Engineer: The target is a CSD domain-containing protein from Rubrivirga: MIKGTITQFDARRGTGFVRHHRGDHGIPFSLRHAADHDLAHGDAVEFTVRGGKAGVAAHGVRRVRATS

The starting nanobody is: QVQLQESGGGLVQAGGSLRLSCAASGRFFWYLIIGWFRQAPGKEREFVAAIALIGDETKYVDSVKGRFTISRDNSKNTVYLEMNSLKPEDTAVYYCGAIWFNDEIGRKVSDYRYWGQGTQVTVSS

How does it sit?

Analyst: CDR1 lies along the target's H20–G26 loop and neighbouring strands, with binder Y31 reaching I2, H20, G23, I27, F47 and V49. CDR2 touches target H20, while CDR3 meets target M1, I2, V49 and V56. Numbering is sequential along each chain, not an antibody scheme. All structures and outcomes here are computed predictions, not measurements.

Engineer: Take R27K+I54L. Binder R27 rests on target H25, and I54 on target H20. How does this mutant compare with the start?

Analyst: It is predicted to bind more tightly and becomes the incumbent. K27 adds a backbone hydrogen bond to target H25, while L54 adds target I2 and a backbone hydrogen bond to R22. Leucine may fit the loop better, though either mutation could be responsible.

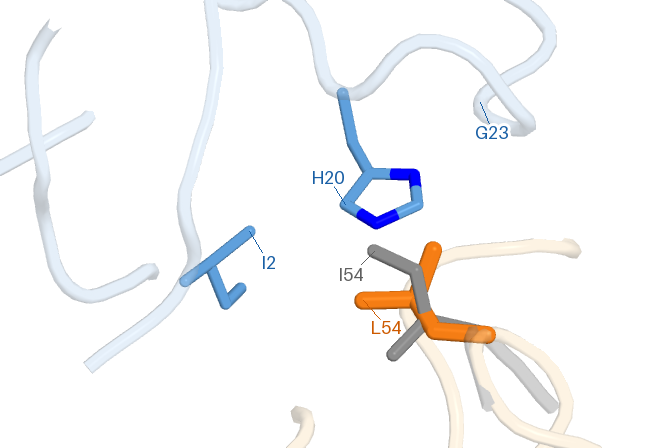
I54L near target I2, H20 and G23, with the old side chain gray, the new one orange and the target blue. Only one of the repeated predictions is pictured each time, with dashes for its possible hydrogen bonds; the description keeps to bonds found in a majority of the models.

Engineer: In F28Y+W30E, binder F28 touches target H25, I27 and V56, and W30 covers target R22, G23 and D24. Is this the better binder?

Analyst: Yes, predicted better, so both mutations carry forward. Y28 keeps the same partners. E30 hydrogen-bonds to target H25 and the backbone of D24 and H25, which may outweigh sitting near D24's negative charge.

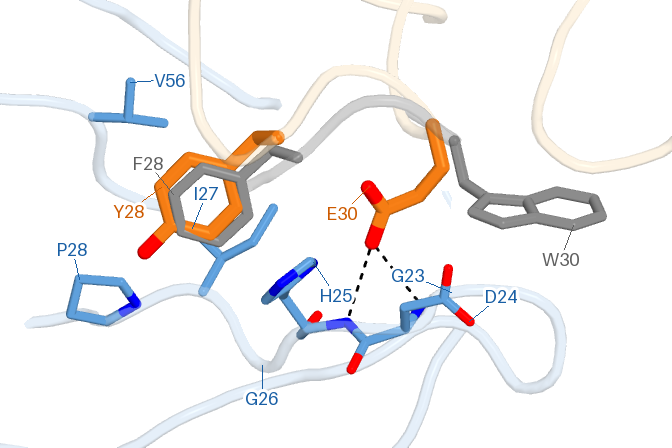
F28Y+W30E beside target G23, D24, H25, I27 and V56.

Engineer: K27R+D103E changes binder K27, against target H25, and D103, hydrogen-bonded to target M1's backbone. Does it bind less well than the incumbent?

Analyst: Yes, less well in the prediction. Both longer side chains only graze those partners, which may loosen two edges of the interface.

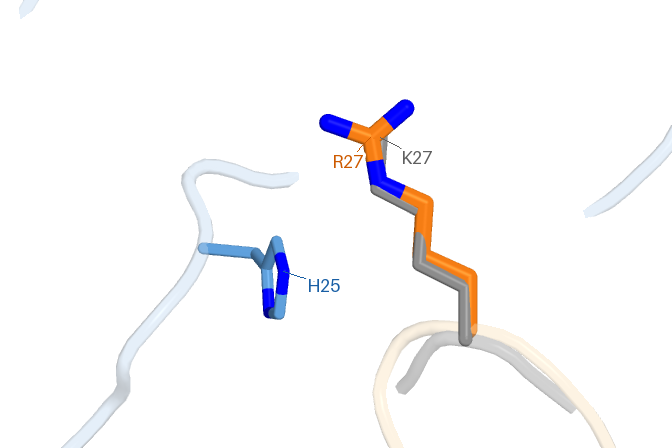
K27R beside target H25.

Engineer: Binder E30 bonds to target D24 and H25, and W100 lies on target V49 and V56. Describe how E30Y+W100V binds.

Analyst: Far more weakly than the incumbent, by prediction. No reliable pose emerges, so there are no contacts to read. Losing E30's bonds or W100's broad hydrophobic face could each matter.

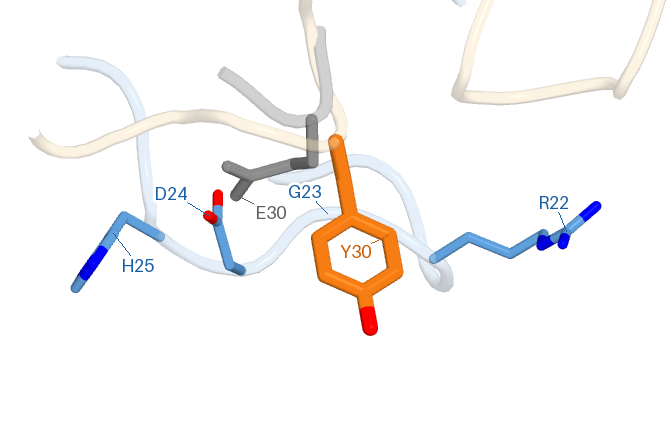
E30Y with target R22, G23, D24 and H25.

Engineer: Binder Y31 touches target H20, G23 and I27 and bonds to the backbone of H20 and H25. N102 bonds to target M1's backbone. Is Y31K+N102D better?

Analyst: No, predicted far worse, and its placement is uncertain. Lysine plausibly fits poorly in the partly hydrophobic site that holds the ring, but N102D may contribute.

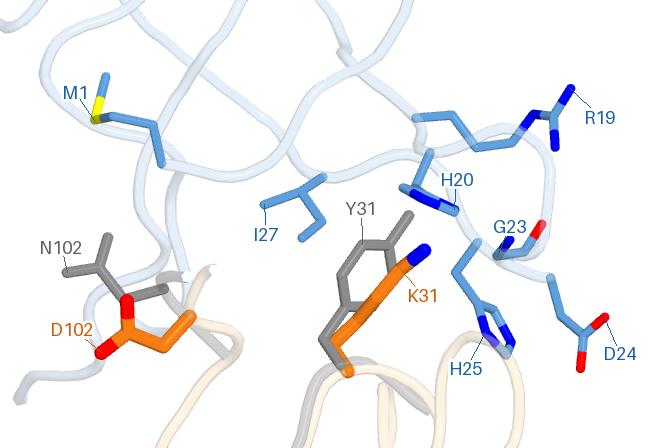
Y31K+N102D laid onto the earlier design's pose, near target M1, H20, H25 and I27.

Engineer: Y31W+D103K replaces that same tyrosine and the aspartate bonded to target M1. Does it bind less well?

Analyst: Yes, it is expected to bind far less well. W31 reaches target F47 and V49 but lacks the bond to H20, and K103 finds no stable partner. Binder K27 and Y28 stop packing against target H25, and E30 loses a bond to it, so the larger ring may displace CDR1.

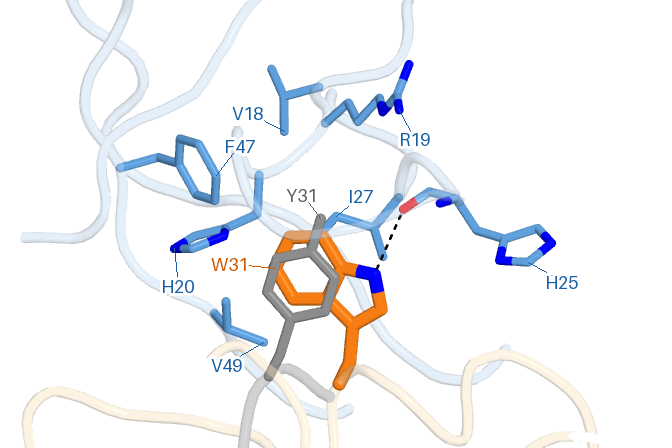
Y31W among target H20, H25, I27, F47 and V49.

Engineer: E30L+Y31L changes two binder residues that hydrogen-bond to the target's H20–G26 loop. How does it compare?

Analyst: Predicted binding is much weaker, with no trustworthy pose. Leucine side chains cannot form hydrogen bonds, so the loop probably loses its main attachments.

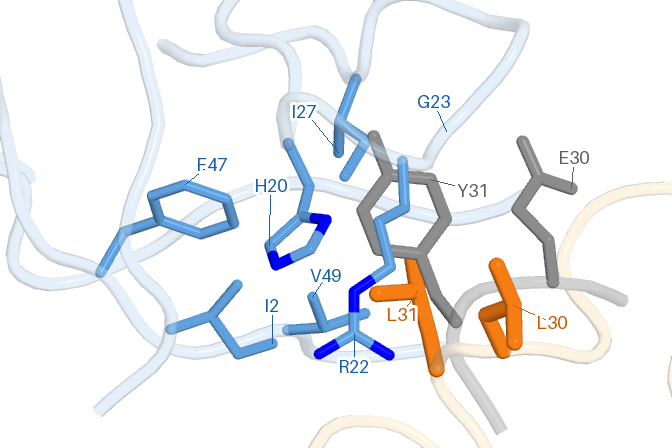
E30L+Y31L near target I2, H20, G23 and I27.

Engineer: Binder Y28 lies on target H25, I27 and V56, and L54 on target H20. Is Y28W+L54Y an improvement?

Analyst: No, predicted far worse. W28 keeps those partners and Y54 adds a bond to target R22's backbone. However, binder E30 loses its packing on target D24 and its bond to H25's backbone, and Y31 leaves target G23. The extra bulk may unseat CDR1.

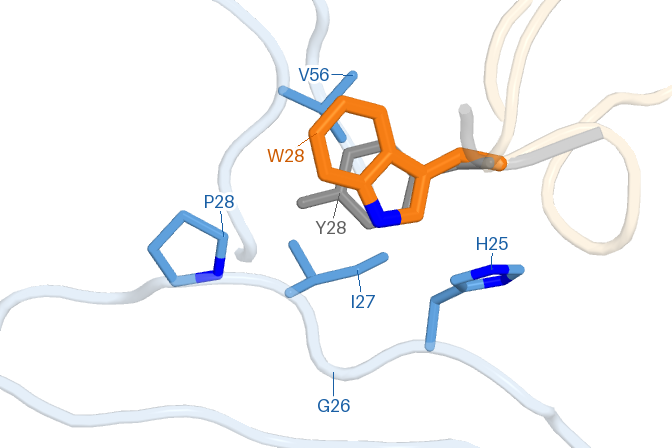
Y28W beside target H25, I27, P28 and V56.

Engineer: In K27R+F101Y, binder K27 touches target H25 and F101 touches target I2. Does this mutant bind less well?

Analyst: No, about as well by prediction, and the incumbent stays. R27 holds target H25 with a backbone hydrogen bond and Y101 keeps I2, though binder N102 loses a bond to target M1. Both conservative swaps seem tolerated together.

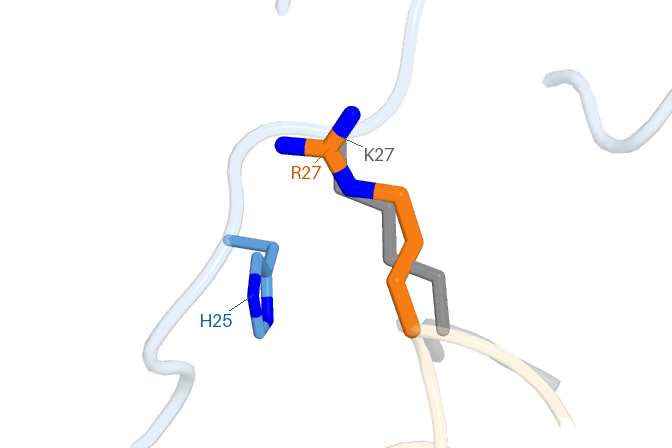
K27R next to target H25.

Engineer: E30N+L54F alters the binder glutamate bonded to target D24 and H25, and the leucine on target H20. Describe its binding.

Analyst: It is modelled as much weaker. N30 bonds to target D24 and R22's backbone but misses H25, while F54 spreads across target I2, H20 and R22. The shorter reach at 30 or the ring at 54 may be the cost.

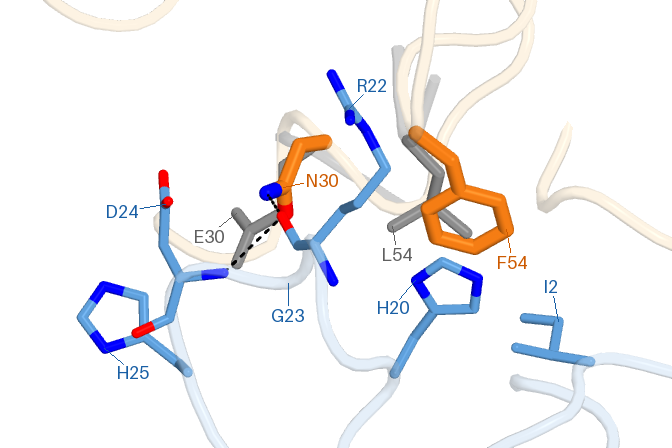
E30N+L54F with target I2, H20, R22, D24 and H25.

Engineer: Binder Y31 bonds to the backbone of target H20 and H25, and F101 rests on target I2. Is Y31D+F101Y better?

Analyst: No, predicted far worse, with no dependable pose. F101Y was tolerated earlier, so suspicion falls on D31, which is short and charged where a ring met target I27.

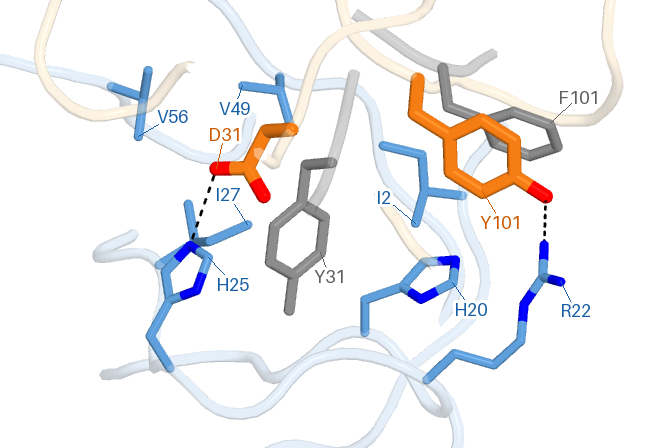
Y31D+F101Y near target I2, H20, H25 and I27.

Engineer: E30Q+L54N again changes the binder's contacts with target G23, D24 and H25, and with H20. Does it bind less well?

Analyst: Yes, the prediction is weaker. Q30 merely leans on target D24, and N54 skims H20, H21 and D24. Binder L53 and D56 pick up target H20, apparently without making up for E30's lost bonds and leucine's packing.

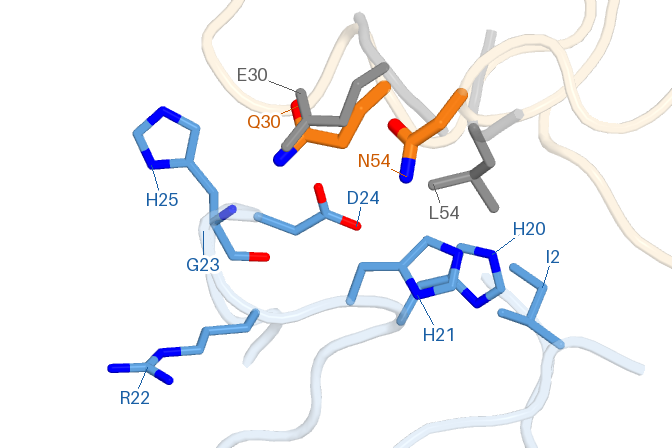
E30Q+L54N beside target H20, H21, D24 and H25.

Engineer: Binder N102 and D103 both hydrogen-bond to target M1's backbone. How does N102R+D103E compare?

Analyst: It is computed to bind more weakly. E103 keeps its bond, but R102 makes no lasting contact. Arginine may be unwelcome near the target's positively charged amino terminus.

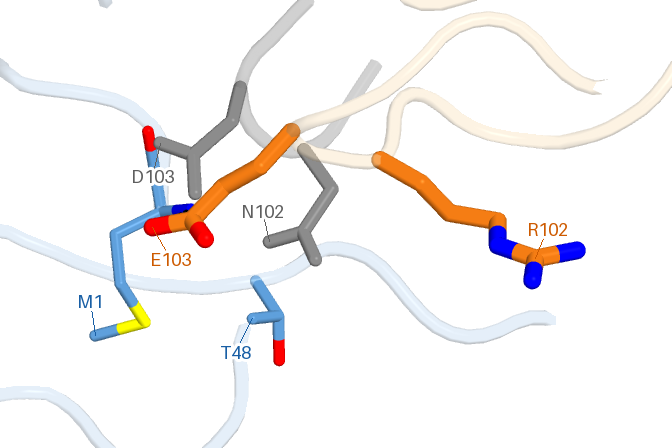
N102R+D103E with target M1 and T48.

Engineer: F101D+D103E replaces the binder's ring on target I2 and its aspartate bonded to target M1. Is it the better binder?

Analyst: Yes, predicted better, and it becomes the incumbent. D101 still touches target I2 and E103 lies against M1 and I2, although binder N102 loses a bond to M1. Added negative charge may suit the target's amino terminus and nearby K3, but the contacts don't establish that. D103E also appeared in two weaker mutants, so the gain belongs to this pairing.

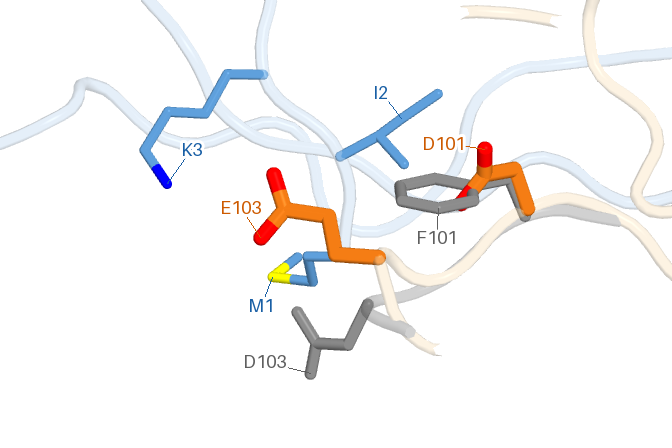
F101D+D103E beside target M1, I2 and K3.

Engineer: Binder L54 now touches target H20 and R22, and E103 touches target M1 and I2. Does L54Y+E103P bind less well?

Analyst: Yes, far less well in the model. P103 has no consistent contact. Y54 keeps both partners and bonds to target G23's backbone, while binder Y31 shifts from G23 toward target F47 and V49. Crowding at 54 or proline's constraint on CDR3 could explain it.

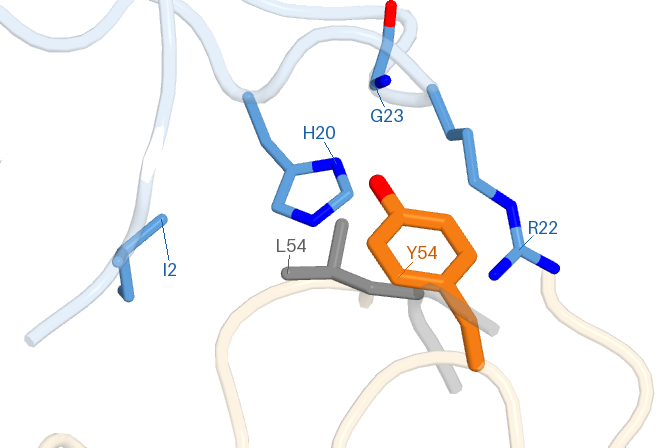
L54Y near target I2, H20, R22 and G23.

Engineer: Binder K27 holds target H25, while Y31 touches target I2, H20, G23 and I27 and bonds to the loop's backbone. Describe how K27R+Y31L binds.

Analyst: Much more weakly, by prediction, and no convincing pose forms. Arginine at 27 has been compatible with a pose before, so losing the tyrosine's ring and hydroxyl is the likelier cause.

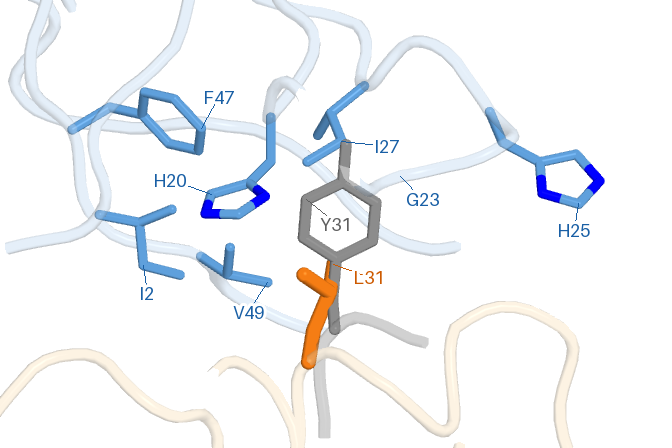
Y31L among target I2, H20, G23, H25 and I27.

Engineer: Which design comes out best overall?

Analyst: The one carrying R27K+F28Y+W30E+I54L+F101D+D103E, predicted to bind far better than the start, with a confidently modelled interface: QVQLQESGGGLVQAGGSLRLSCAASGKYFEYLIIGWFRQAPGKEREFVAAIALLGDETKYVDSVKGRFTISRDNSKNTVYLEMNSLKPEDTAVYYCGAIWDNEEIGRKVSDYRYWGQGTQVTVSS

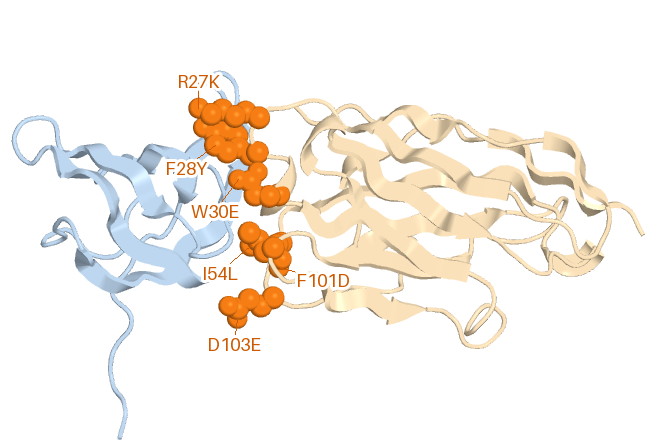
The whole final complex, target pale blue and binder pale orange, with side chains that differ from the start as orange spheres.

Engineer: What does this target want from a binder?

Analyst: The predictions favor a CDR1 that hydrogen-bonds to the target's H20–G26 loop. Binder Y31 supplies a ring against target I27 and bonds to the backbone of H20 and H25, while E30 bonds to D24 and H25. Every mutant replacing either fares worse, though always alongside a second mutation.

Around that core, they favor binder lysine at 27 on target H25, tyrosine at 28 on H25, I27 and V56, leucine at 54 on H20 and R22, and tryptophan at 100 on V49 and V56. Near target M1 and I2, they favor the acidic pair D101 and E103.

They argue against aromatic rings or asparagine at binder position 54, tryptophan at 28, positive charge at 102 or 103, and proline at 103. Extra contacts elsewhere don't appear to repay a disturbed hold on the target loop.